# Mutating a nanobody against a Clostridium helix-turn-helix protein

The starting design is a 116-residue nanobody modelled against a helix-turn-helix domain-containing protein from Clostridium.

Target sequence: MYEIELKLKEKRTLAKISQANLAKKCNMTQSYISRIERQLKTPTLKSLENLSNALNIHPCDLLKINKIL

Starting binder sequence: EVQLVESGGGLVQAGGSLRLSCAASGSNLSNSIMGWYRQAPGKQRVVVASIISGGTAEYSNSVKGRFTISRDNAKNTVYLQMNSLKPEDTAVYYCWLKRILVRRYWGQGTQVTVSS

In silico complex, binder last:
């Protein structure tokens, strides 16, 4: 059984961009960025596409896949 | 927000059976993975079983063939049928729920004690 984690906080921090500036680049709210970084809300695939492009990384780099069994 | 309530724990003799239940309540429960962890005295929590909304289940090797996880999506409830219980199955059993890219939720646990 697999689960998928979001690595957005790690990748954003490495790029040295604030939540507010990333939200602005992606036409999102800072509140939305904060909630998905805190794993309180499931981002859409469109959101993941926009975030990866804004960070200049592959979309798969936003995801960590873990085996739970 | 999600809340999980476990029930069905208790004291049972080795070779016996118990059925655990966990009712989930809250929003956005569809397409979740649900399952059970257990924590034996002095040990860390370990995964016991998991089940997706479509009914595919997985088990740890220590319980495979003895435990059965099942799910009622209409009631948002997961069950653990525990057969052929052994003293080493003694633990606090925790229900958990995970949605994609969202943090895992836990219940408060239910004690299972297997006497020899």
């Amino acid at each position: 059984m697999y689960e998928i984690e979001l690595k957005l906080k790690e990748k954003r921090t490495l790029a040295k961009i604030s939540q507010a500036n990333l939200a602005k680049k992606c036409n999102m709210t800072q509140s939305y960025i904060s909630r998905i970084e805190r794993q309180l809300k499931t981002p859409t695939l469109k959101s993941l596409e926009n975030l990866s492009n804004a960070l200049n990384i592959h979309p798969c780099d936003l995801l960590k896949i873990n085996k739970i069994l | 927000e999600v809340q999980l309530v476990e029930s069905g724990g208790g004291l049972v003799q080795a070779g016996g059976s118990l059925r655990l239940s966990c009712a989930a309540s809250g929003s956005n429960l569809s397409n979740s993975i649900m399952g059970w962890y257990r924590q034996a005295p002095g040990k860390q929590r370990v995964v016991v079983a998991s089940i997706i909304s479509g009914g595919t289940a997985e088990y740890s090797n220590s319980v495979k063939g003895r435990f059965t996880i099942s799910r009622d999506n209409a009631k948002n409830t997961v069950y653990l049928q525990m057969n052929s219980l052994k003293p080493e199955d003694t633990a606090v059993y925790y229900c958990w729920l995970k949605r994609i890219l969202v943090r895992r939720y836990w219940g408060q646990g239910t004690q299972v004690t297997v006497s020899s």

Numbering is sequential along each chain, not an antibody scheme. Every structure and binding outcome here is computed rather than measured.

The binder's CDR3 loop lies across target strand residues E3 to L6 and the target loop from Q39 to P43, with binder R104 forming a salt bridge to target E3. Binder I33, S50, I52 and E58 gather around target M1, while binder W96 and V47 meet target I68 and L69, respectively.

## Trial 1: L101F

Q: Binder L101 rests against target I4, E5, L6, P43 and L63. Would L101F make predicted binding worse or better?

A: Better, and this becomes the current lead. F101 keeps those contacts, adds target T42 and L48, and forms a backbone hydrogen bond with target I4. The larger ring probably fills this mostly hydrophobic site more fully.

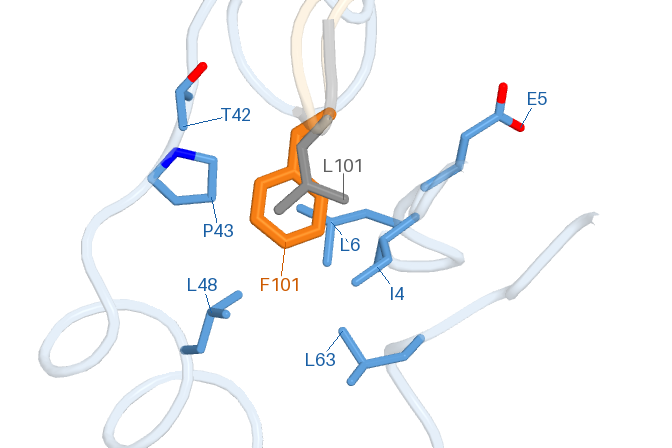
L101F, with the old side chain gray, the new one orange, and target residues including I4, L6 and P43 blue. In every panel, a dashed line is a polar contact in that particular model; only those that persist from model to model count as bonds in the text.

## Trial 2: R103K

Q: Binder R103 bonds backbone to backbone with target Q39. Does R103K improve predicted binding over the current lead?

A: No, it is on a par, so R103 stays. Lysine adds contact with target L40 and preserves both the bond and the positive charge, which may be why little changes.

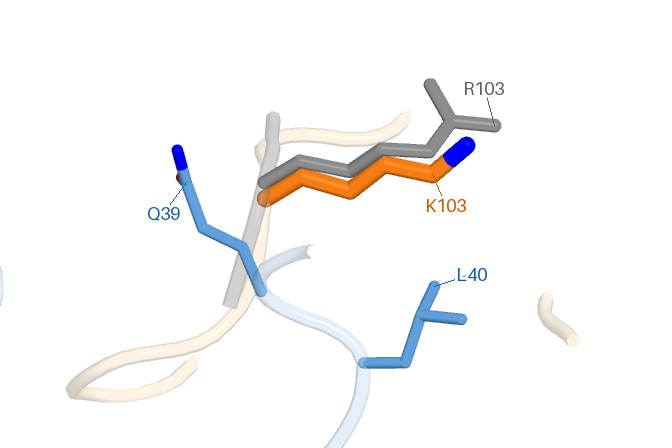
R103K beside target Q39 and L40.

## Trial 3: I100G, F101L, V102G, R104A

Q: Binder I100 touches target I4 and T42, F101 occupies the hydrophobic site, V102 meets target K41, and R104 pairs with target E3. Which way, if any, would I100G, F101L, V102G and R104A move predicted binding?

A: Sharply downward. No reliable pose emerges. Reduced packing and removal of the salt bridge are plausible causes, though their shares are unknown.

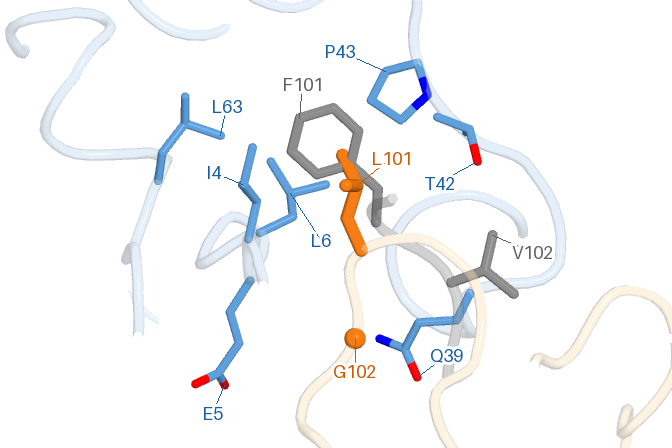
F101L and V102G near target I4, L6, T42 and P43.

## Trial 4: I52V, R103E

Q: Binder I52 touches target M1, and R103 bonds to target Q39. Would I52V with R103E help or hurt the modelled interaction?

A: Hurt, badly. The binder cannot be placed with confidence. Charge reversal is the more drastic change, but neither mutation is isolated.

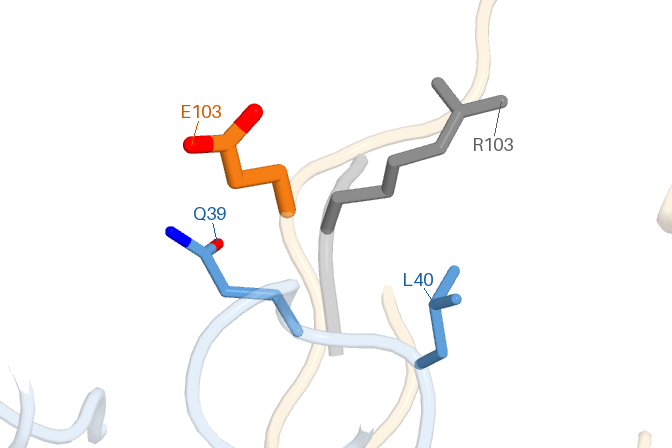
R103E laid onto the earlier design's pose, beside target Q39 and L40.

## Trial 5: E58W, F101H

Q: Binder E58 bonds to target M1 and touches target L69, while F101 fills the hydrophobic site. Would E58W with F101H make predicted binding worse or better?

A: Far worse, with no dependable pose. A polar histidine may suit that site poorly, and tryptophan may crowd the target's chain ends.

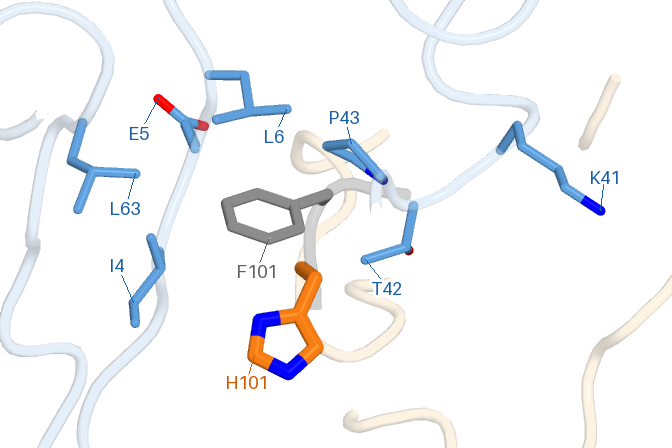
F101H among target I4, L6, P43 and L63.

## Trial 6: S50D, F101H

Q: Binder S50 lies against target M1, and F101 spans target I4 and P43. Does S50D with F101H improve on the current lead?

A: No, predicted binding declines steeply, and the pose is uncertain. The recurrence of F101H casts suspicion on it, although a new charge beside target M1 could also cost.

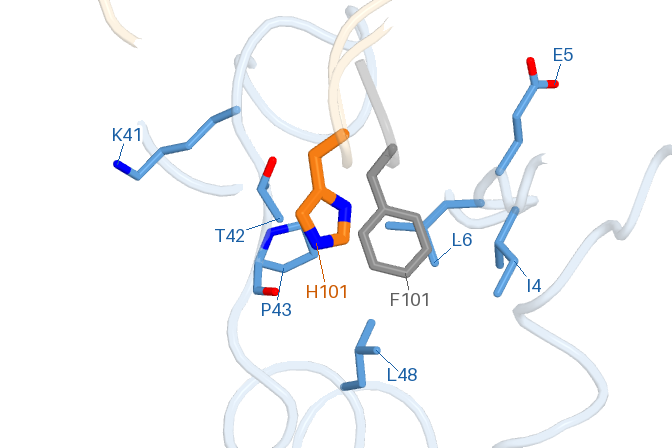
F101H overlaid on the earlier design's pose, near target I4, L6, P43 and L48.

## Trial 7: R99E, I100V, V102E, R103Y

Q: Binder R99 grazes target T42, while I100, V102 and R103 contact target I4, K41 and Q39, respectively. Where would R99E, I100V, V102E and R103Y move predicted binding?

A: Far downward. With no trustworthy pose, contacts cannot say why. CDR3 becomes much more negative and loses hydrophobic surface at 102, and either could matter.

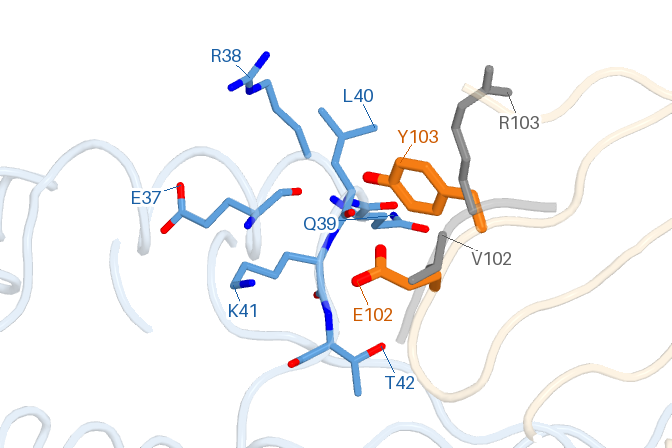
R103Y and V102E laid onto the earlier design's pose, along target E37 to T42.

## Trial 8: Y105I

Q: Binder Y105 has no lasting contact with the target. Would Y105I help or hurt the predicted interaction?

A: Neither, really, and Y105 stays. Isoleucine makes no stable contact either, suggesting that this position lies outside the working interface.

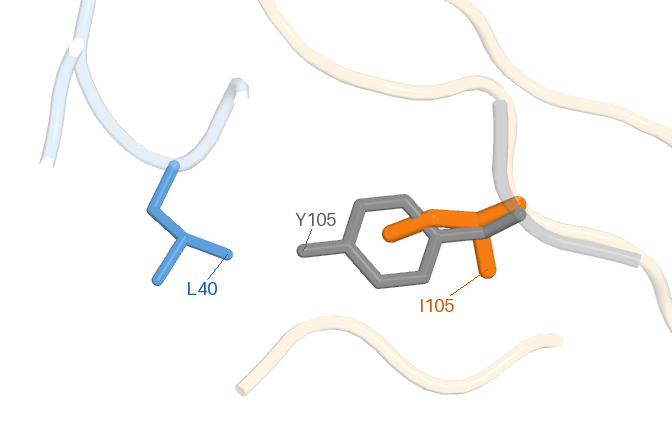
Y105I shown with target L40.

## Trial 9: E58V, R99T

Q: Binder E58 engages target M1 and L69, and R99 only brushes target T42. Would E58V with R99T make expected binding worse or better?

A: Much worse, and no convincing pose is found. Valine's side chain cannot hydrogen-bond as glutamate's can, which may contribute, but R99T cannot be cleared.

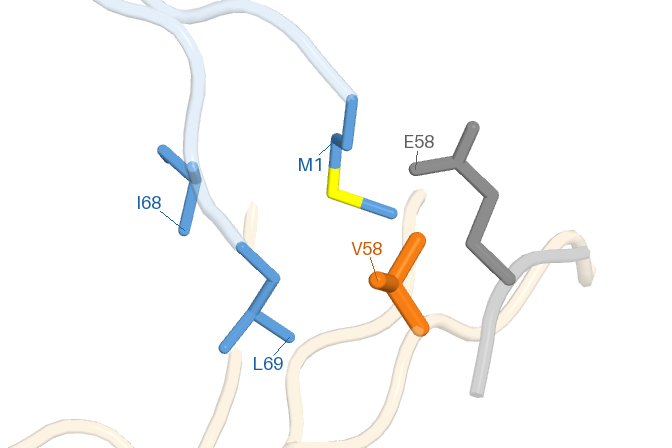
E58V near target M1, I68 and L69.

## Trial 10: R99E, I100H

Q: Binder R99 skims target T42, while I100 touches target I4 and bonds through its backbone to target T42. Does R99E with I100H improve on the current lead?

A: Yes, predicted binding improves, and both are kept. H100 lies against target E3 and I4 and hydrogen-bonds to the latter's backbone, while E99 remains peripheral. Binder I33 gains target I68, and F101 loses target L48. Histidine's hold on the strand is a plausible reason, though it is not tested alone.

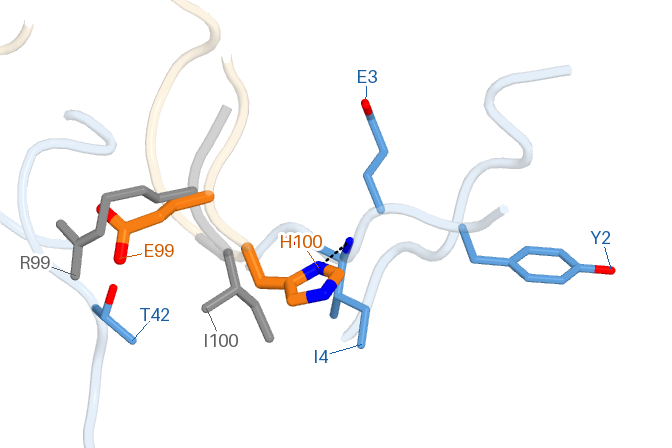
I100H and R99E with target Y2, E3, I4 and T42.

## Trial 11: Y59R, R103Q

Q: Binder Y59 scarcely reaches target L69, and R103 bonds to target Q39. In what direction, if any, would Y59R with R103Q move predicted binding?

A: Steeply downward. Both contacts persist, and binder S50 even gains a hydrogen bond to the backbone of target L69, so contacts do not explain the drop. Relocating a positive charge might.

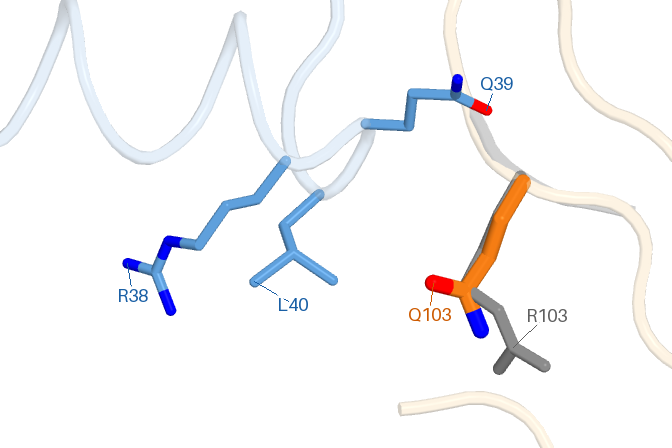
R103Q beside target R38, Q39 and L40.

## Trial 12: V102I

Q: Binder V102 leans on target K41. Would V102I help or hurt the computed interaction?

A: Help, so it joins the current lead. I102 reaches target L40 as well as K41, although binder E58 loses target L69. The extra carbon probably covers the target loop better.

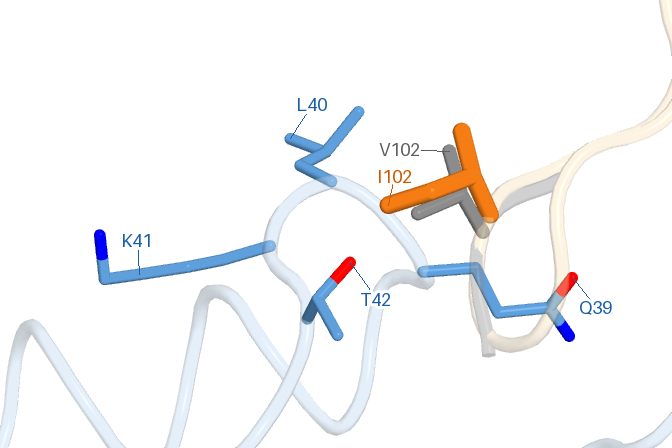
V102I against target Q39, L40, K41 and T42.

## Trial 13: S50G, I51V, Y59E, R103K

Q: Binder S50 contacts target M1, I51 and Y59 graze target M1 and L69 respectively, and R103 bonds to target Q39. Would S50G, I51V, Y59E and R103K make predicted binding worse or better?

A: Better, and all are carried forward. G50, V51 and E59 make only glancing contact, and K103 keeps the backbone bond. Binder E58 releases target M1 and regains target L69. These shifts offer no clear explanation, and no single mutation earns the credit.

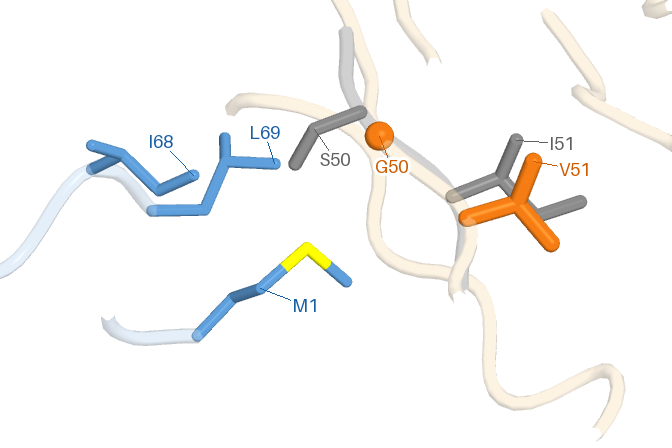
S50G and I51V near target M1, I68 and L69.

## Trial 14: F101L, K103R

Q: Binder F101 bonds to target I4 and reaches target L63, while K103 bonds to target Q39. Does F101L with K103R improve on the current lead?

A: No, predicted binding declines greatly. Among other shifts, L101 loses both those contacts, while R103 keeps its bond and adds target L40. Since arginine and lysine fare alike in trial 2, losing the ring is the likely cause.

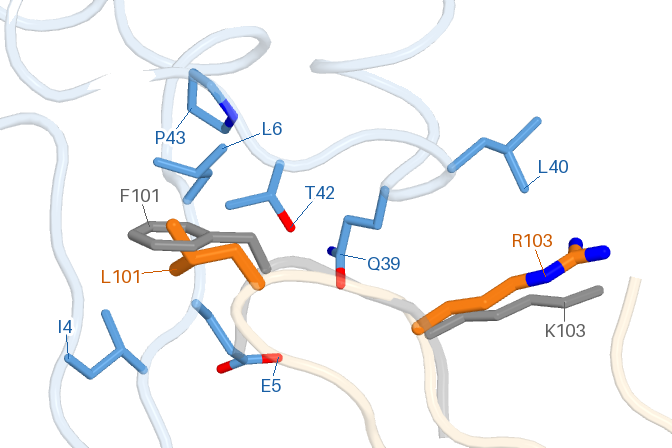
F101L and K103R with target I4, L6, Q39, L40 and P43.

## Trial 15: I52N

Q: Binder I52 sits against target M1. Which way, if any, would I52N move predicted binding?

A: It stays about level, so I52 remains. N52 hardly reaches target M1 and binder I33 loses target I68, but binder E58 recovers its bond to target M1, perhaps compensating.

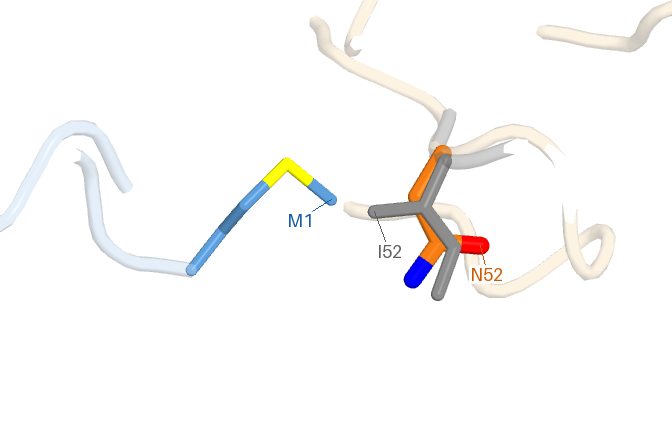
I52N beside target M1.

## Trial 16: F101M

Q: Binder F101 contacts target I4, E5, L6, T42, P43 and L63. Would F101M help or hurt the predicted interaction?

A: Hurt, severely. M101 loses target E5, L6 and L63 and the backbone bond to target I4, and new hydrogen bonds elsewhere do not make up for it. Hydrophobicity alone seems insufficient without the ring's broad, rigid shape.

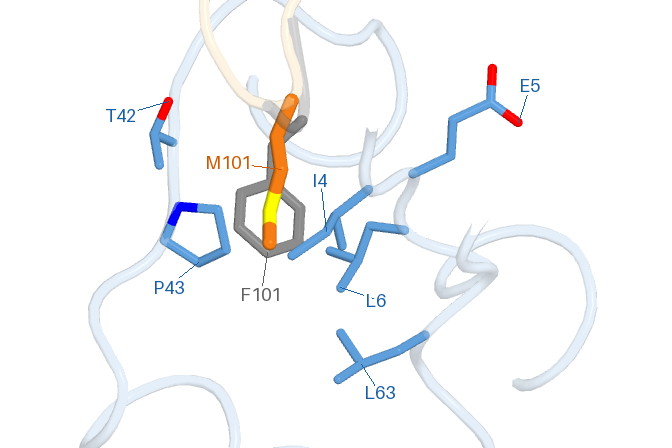
F101M among target I4, L6, P43 and L63.

## Trial 17: I33M, I52N

Q: Binder I33 touches target I68, and I52 touches target M1. Would I33M with I52N make predicted binding worse or better?

A: Better, and both are kept. M33 trades target I68 for target M1 and E3, N52 only brushes target M1, and binder E58 bonds to that residue's backbone again. Because I52N alone is neutral, methionine's longer reach probably supplies the gain, at least alongside N52.

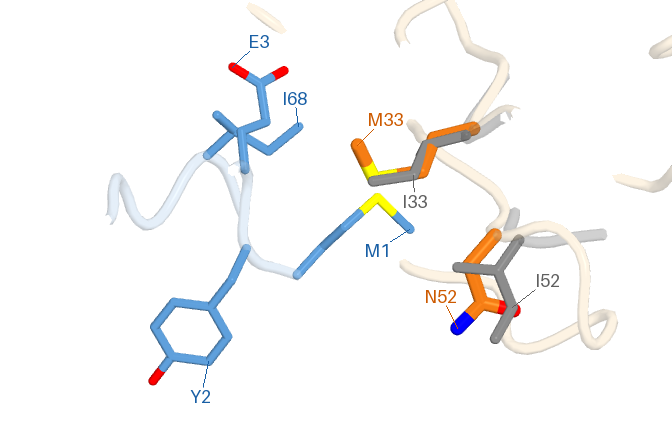
I33M and I52N with target M1, Y2, E3 and I68.

## What this target wants

The best design overall comes from trial 17 and is predicted to bind far better than the start, with a confident interface. It carries I33M, S50G, I51V, I52N, Y59E, R99E, I100H, L101F, V102I and R103K.

Final binder sequence: EVQLVESGGGLVQAGGSLRLSCAASGSNLSNSMMGWYRQAPGKQRVVVAGVNSGGTAEESNSVKGRFTISRDNAKNTVYLQMNSLKPEDTAVYYCWLKEHFIKRYWGQGTQVTVSS

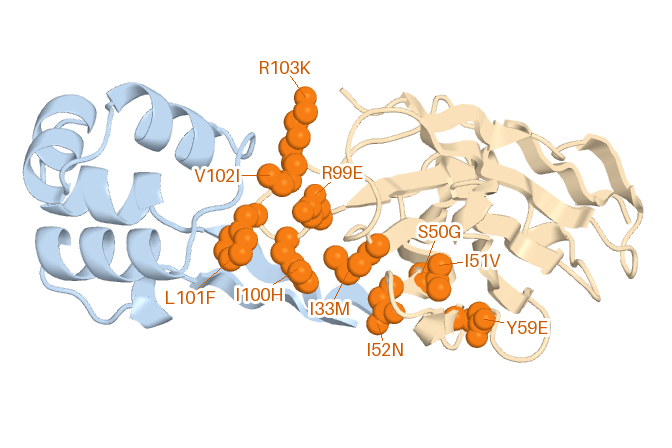
The final complex, with the target pale blue, the binder pale orange, and side chains that differ from the start as orange spheres.

The predictions most clearly favor phenylalanine at binder position 101, between the target's first strand and its loop. They also favor isoleucine at 102 against target L40 and K41 and, less directly, methionine at 33 over target M1 and E3. Histidine at 100, which both packs and hydrogen-bonds to the strand, is supported only together with R99E.

Every lead keeps a positive residue at binder position 103, along with binder R104 for target E3 and binder V47, E58 and W96 around the target's chain ends, though their individual worth is untested.

The predictions argue against leucine or methionine at 101. Histidine there, a stripped-down CDR3, a neutral or acidic residue at 103, and hydrophobic replacements for binder E58 also look best avoided, although each appears only in combination with other mutations.